Nanobody variants against a DUF1801 domain-containing protein

The target is a DUF1801 domain-containing protein from Micrococcales, possibly a single domain of it. The site is largely helical, with adjoining loops.

Target sequence: MTLHLPPEIAERIETVTHAGRRADALTLIEMLREITGVEPTLWKGIIGFGEYHYRYASGHSGTAPAAGFAPRAGASVIYLPDGIDTYAAELAGLGPHKTGVGCLYIARLDRTNLSVLEDILARSFAAVTAGTFTQRARESSGTSGRPPLDPPAPPAR

Starting nanobody: EVQLVESGGGLVQAGGSLRLSCAASGFTVYRYIYGWYRQAPGKQRVVVASIFRRGRLIYANSVKGRFTISRDNAKNTVYLQMNSLKPEDTAVYYCARLDTGGSKLTLSWGQGTQVTVSS

Numbering runs sequentially along each chain and follows no antibody scheme. The site centres on the target's helical stretch from E118 to A130, its helix and loop from R33 to E39, and its loop residues G50 and E51. Every structure and effect described here comes from computer prediction, and none is measured. All mutations are in the binder.

Step 1 is L105→H in CDR3, where leucine lies against target G50, F125 and T129. The predicted effect is positive, and this becomes the running best. Histidine gives up F125 but adds a hydrogen bond to the backbone of target E51. Binder G102 also pairs backbone to backbone with target E39, while binder L98 and T100 lose contacts with target T129 and T36, respectively. The new bonds to the target's loops probably outweigh the losses.

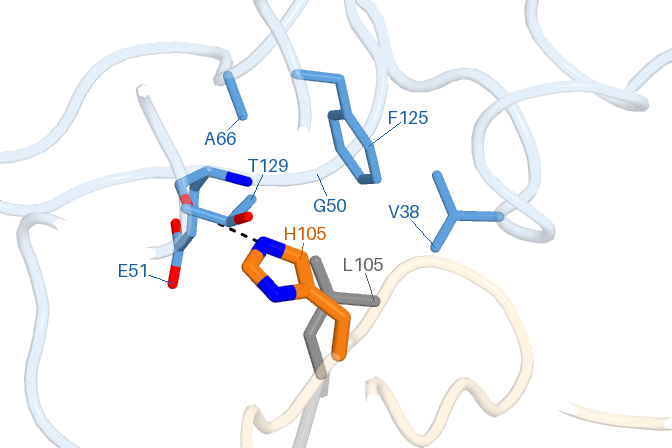
L105→H, with the old side chain gray, the new one orange, and target residues including G50, E51, F125 and T129 blue. Here and below, any dashes link polar atoms that lie close in one sampled model; the text follows the consensus of the predictions, so the two can differ.

Step 2, S103→Q, changes a CDR3 serine that only brushes target V38, E39, T41 and G50. The predicted effect is strongly negative, so serine stays. The complex cannot be modelled reliably, which leaves the cause uncertain.

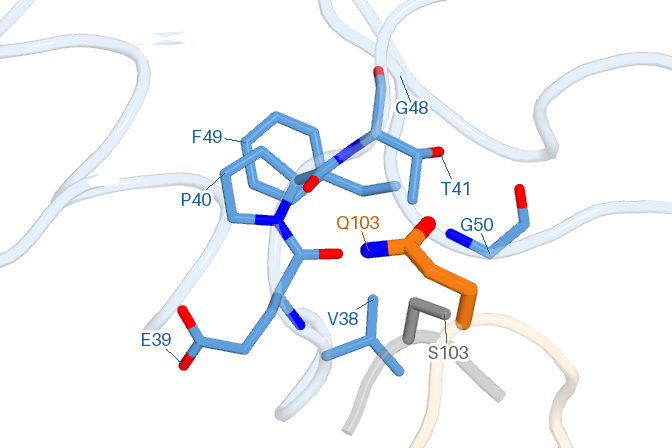
S103→Q laid onto the earlier pose, near target V38, E39, T41 and G50.

Step 3 makes L107→T in CDR3, replacing a leucine that rests on target A130. With a positive predicted effect, the mutation joins the running best. Threonine only grazes target T129, and binder H105 loses its packing there, so the contacts do not explain the gain.

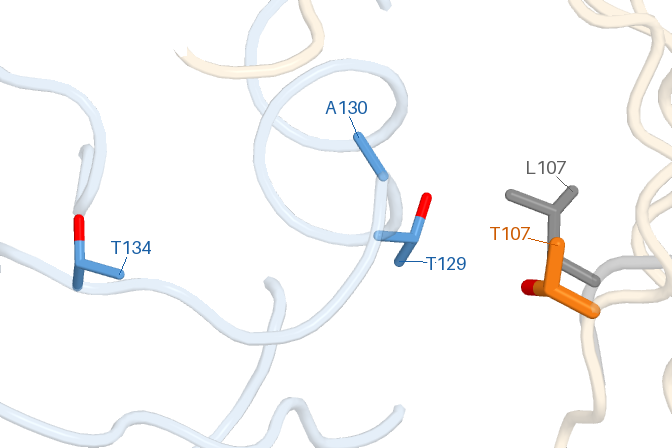
L107→T beside target T129, A130 and T134.

In step 4, R54→L replaces a CDR2 arginine that lies along target E34 and forms a salt bridge with it. The predicted effect is negative, and arginine is retained. Leucine finds no lasting contact, and the lost charge pair is the likely cost.

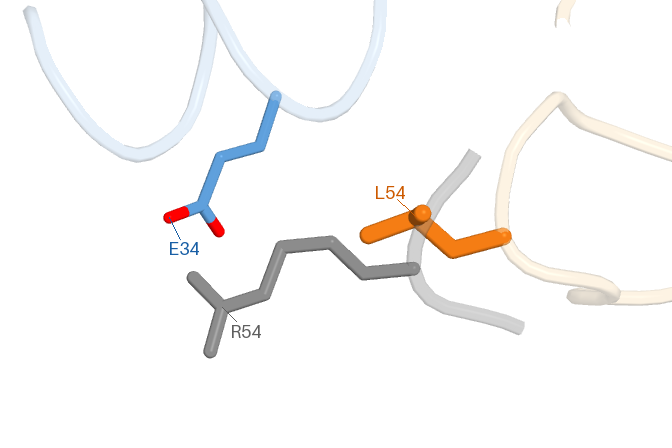
R54→L with target E34.

Step 5 is F52→R in CDR2, where the phenyl ring sits against target I35 and A122. The mutation is dropped, its predicted effect strongly negative. No dependable binding mode emerges, plausibly because a charged side chain is ill suited to this nonpolar patch.

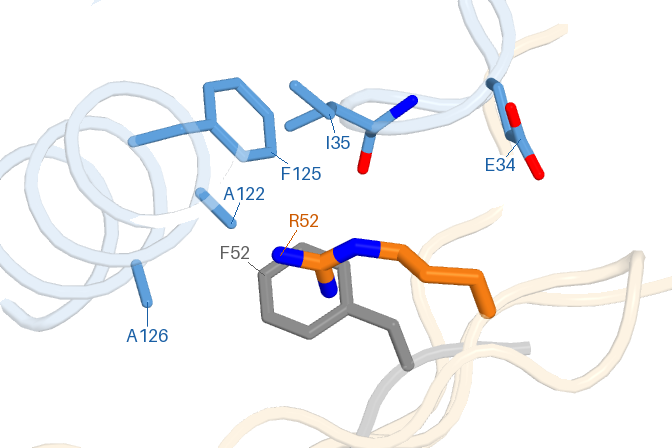
F52→R among target I35, A122, F125 and A126.

Step 6, T100→S, trims a CDR3 threonine that contacts target G37 and V38 and hydrogen-bonds to the G37 backbone. The predicted effect is about neutral, and the running best keeps threonine. Serine still touches G37, loses V38 and bonds to the backbone of target T36 instead, while binder L98 regains target T129. These exchanges seem to cancel.

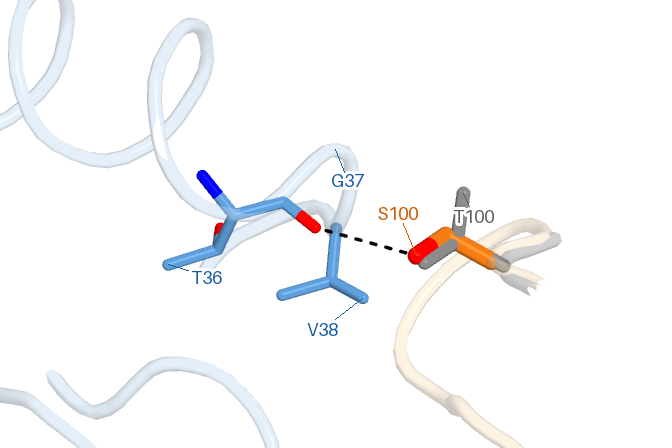
T100→S next to target T36, G37 and V38.

Step 7 tries R56→N in CDR2. The arginine leans on target E118 and forms salt bridges with both E118 and D119. A large negative predicted effect leaves the running best unchanged. The variant has no trustworthy placement, probably because short, neutral asparagine cannot replace arginine at this acidic patch.

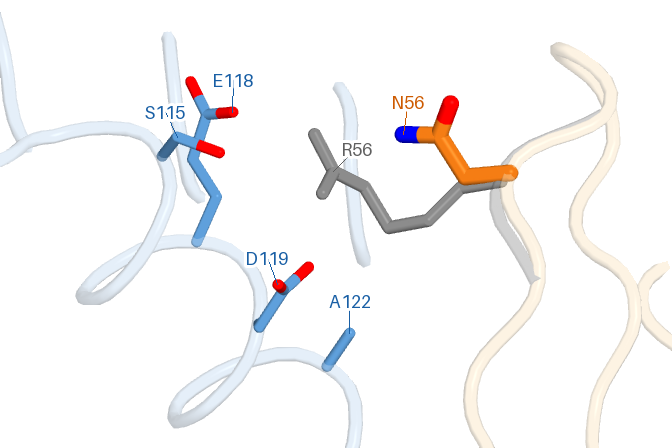
R56→N laid onto the earlier pose, near target E118, D119 and A122.

Step 8 is I58→T, at a CDR2 isoleucine in contact with target D119, A122 and R123. Its predicted effect is positive, so the running best now carries H105, T107 and T58. Threonine keeps only R123. Binder H105 returns to target T129, and binder R56 loses its salt bridge to target D119. A smaller, polar side chain may suit these charged surroundings, though the contacts give no clear explanation.

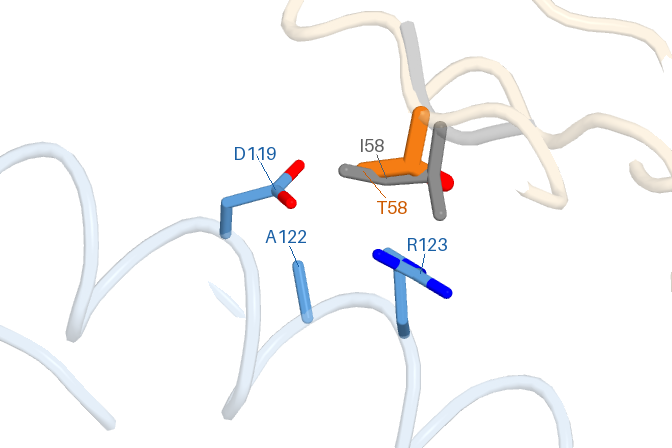
I58→T facing target D119, A122 and R123.

Step 9, F52→W, enlarges the ring that meets target I35 and A122. The predicted effect is strongly negative, and phenylalanine stays. Tryptophan keeps both contacts and reaches target F125 and A126, while binder T100 gains a bond to the backbone of target T36. The extra contacts do not help, perhaps because the bulk strains the fit.

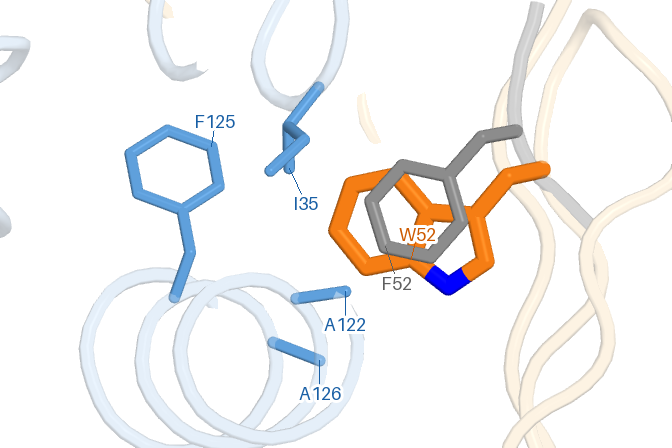
F52→W with target I35, A122, F125 and A126.

In step 10, F52→V swaps the same ring on target I35 and A122 for a short branched group. This has a negative predicted effect and is not kept. Valine scarcely reaches either residue and likely leaves the patch underfilled, although binder R53 picks up contact with target E34.

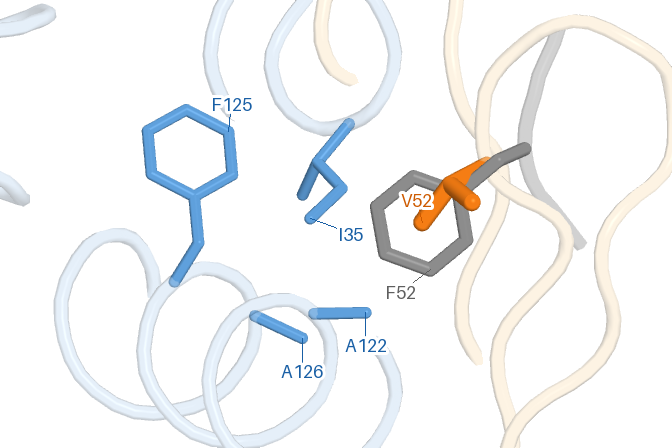
F52→V near target I35, A122, F125 and A126.

Step 11 is T100→K, replacing the threonine that touches target V38 and bonds to the backbone of target G37. The predicted effect is large and negative, so threonine remains. Lysine retains only packing against G37. Binder K104 gains a salt bridge to target E51, but binder H105 trades target G50, E51 and T129 for F125. Lysine lacks the hydroxyl that threonine and serine share, and its length may displace the loop.

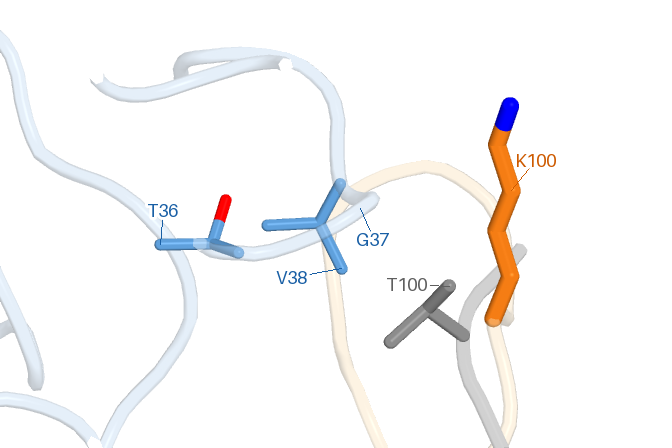
T100→K beside target T36, G37 and V38.

Step 12, F52→D, puts an acid in place of the ring contacting target I35 and A122. A strongly negative predicted effect rules it out. The binder is not placed with any certainty. As with arginine, burying a charge here is probably costly.

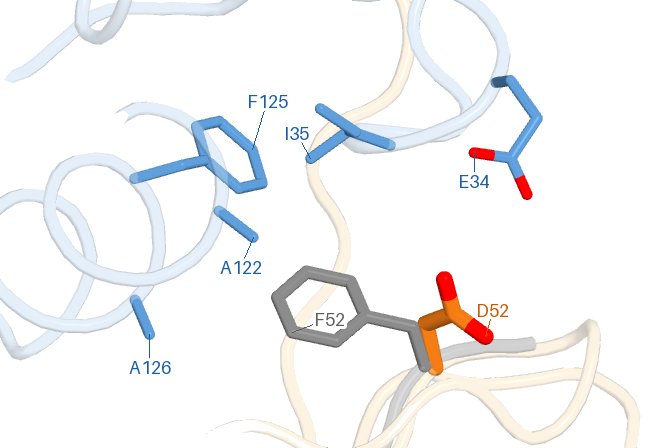
F52→D laid onto the earlier pose, near target E34, I35 and A122.

Step 13, F52→Y, adds a hydroxyl to the ring lying on target I35 and A122. The predicted effect is strongly negative, and the running best stands. Tyrosine keeps both contacts and adds a hydrogen bond to the A122 backbone, so the contacts do not account for the drop. The site may lack room for a polar tip.

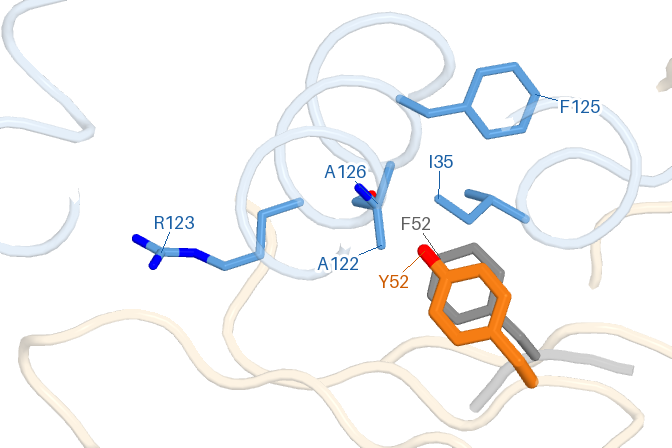
F52→Y among target I35, A122, R123 and A126.

Step 14 makes L98→F in CDR3, where leucine meets target F125. Leucine is kept, as the predicted effect is strongly negative. There is no reliable complex to inspect, but a larger, rigid ring could crowd the target helix.

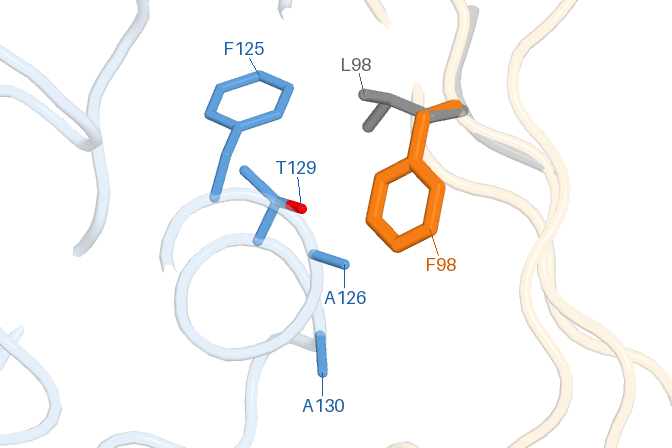
L98→F laid onto the earlier pose, near target F125, A126 and T129.

Step 15 is S103→K, at the serine that skims target V38, E39, T41 and G50. The predicted effect is negative, and the mutation is set aside. Lysine lies against target T41, and binder H105 gains target V38. Since glutamine also fares poorly, this part of CDR3 may prefer a small residue.

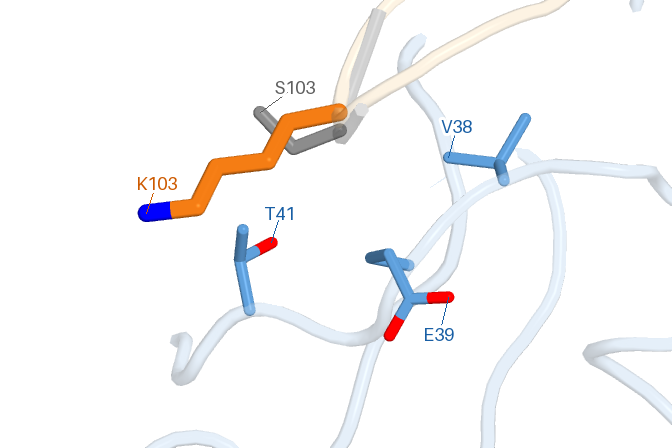
S103→K with target V38, E39 and T41.

In step 16, H105→T replaces the histidine that contacts target G50 and T129 and bonds to the backbone of target E51. The result is a large negative predicted effect, and histidine stays. Threonine makes only glancing contacts, and binder G102 loses its backbone bond to target E39. Binder K64 gains a salt bridge to target D119 and binder T100 a bond to target T36, but these apparently cannot make up for the lost CDR3 contacts.

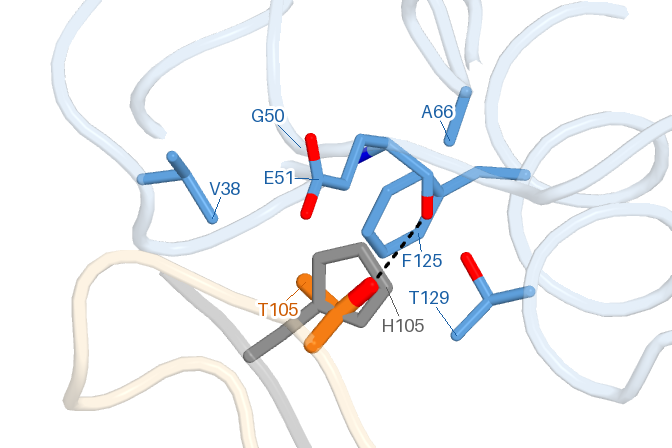
H105→T near target G50, E51, F125 and T129.

Step 17, Y59→W, changes a CDR2 tyrosine in marginal contact with target R123. Its predicted effect is negative, so it is not carried forward. The new residue's backbone hydrogen-bonds to R123, and binder K64 moves away from that like charge. Binder T58 gains target A122, while binder H105 loses target T129. These shifts offer no clear reason for the decline.

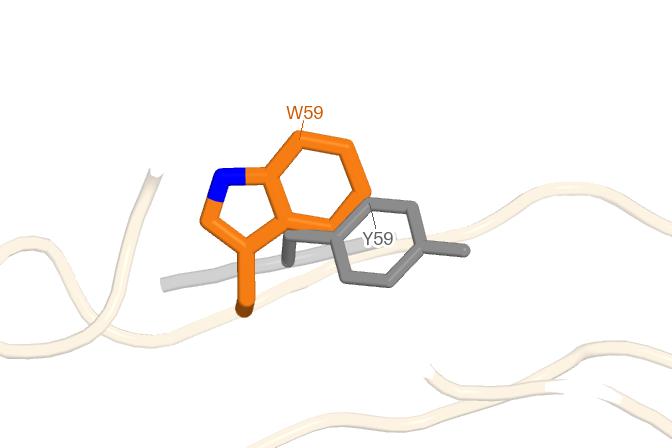
Y59→W, with no target residue close enough to be drawn.

Step 18 is F52→L, exchanging the aromatic ring on target I35 and A122 for an aliphatic group. The predicted effect is negative, and phenylalanine is retained. Leucine reaches only I35. Binder R45 gains a bond to the backbone of target A130, and binder V47 loses target A127. Like valine, leucine seems too small to span the patch.

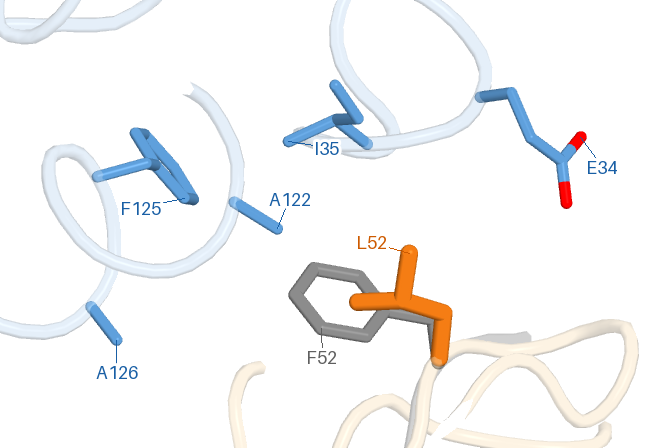
F52→L among target I35, A122, F125 and A126.

The overall best carries I58→T, L105→H and L107→T, whose combined predicted effect relative to the start is strongly positive.

Final nanobody: EVQLVESGGGLVQAGGSLRLSCAASGFTVYRYIYGWYRQAPGKQRVVVASIFRRGRLTYANSVKGRFTISRDNAKNTVYLQMNSLKPEDTAVYYCARLDTGGSKHTTSWGQGTQVTVSS

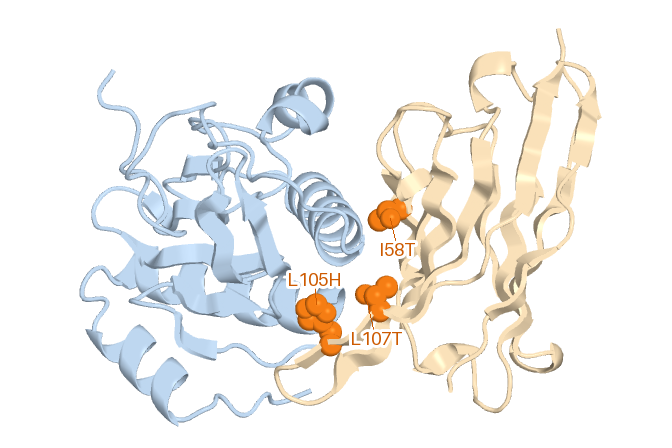
The whole final complex, with the target pale blue, the binder pale orange and the side chains changed by I58→T, L105→H and L107→T as orange spheres.

The final interface is modelled with confidence. In it, binder T107 hydrogen-bonds to the backbone of target T129. The framework also takes part, though no step tests it: binder Y37 and W109 lie against target A130, and binder Q44 and N61 bond to target T134 and E90, respectively.

Against this target, the predictions favor phenylalanine at binder position 52, bridging target I35 and A122. Smaller hydrophobic residues do worse there, and larger rings or charges far worse. They favor arginine at binder 56 and 54, facing acidic target E118 and E34, and histidine at binder 105, reaching the backbone of target E51. Elsewhere in the binder, they prefer threonine to the starting hydrophobic residues at 58 and 107, a small hydroxyl side chain at 100, leucine over phenylalanine at 98, and tyrosine over tryptophan at 59. They argue against long side chains at 100 and 103, and against assuming that added contacts mean a better fit.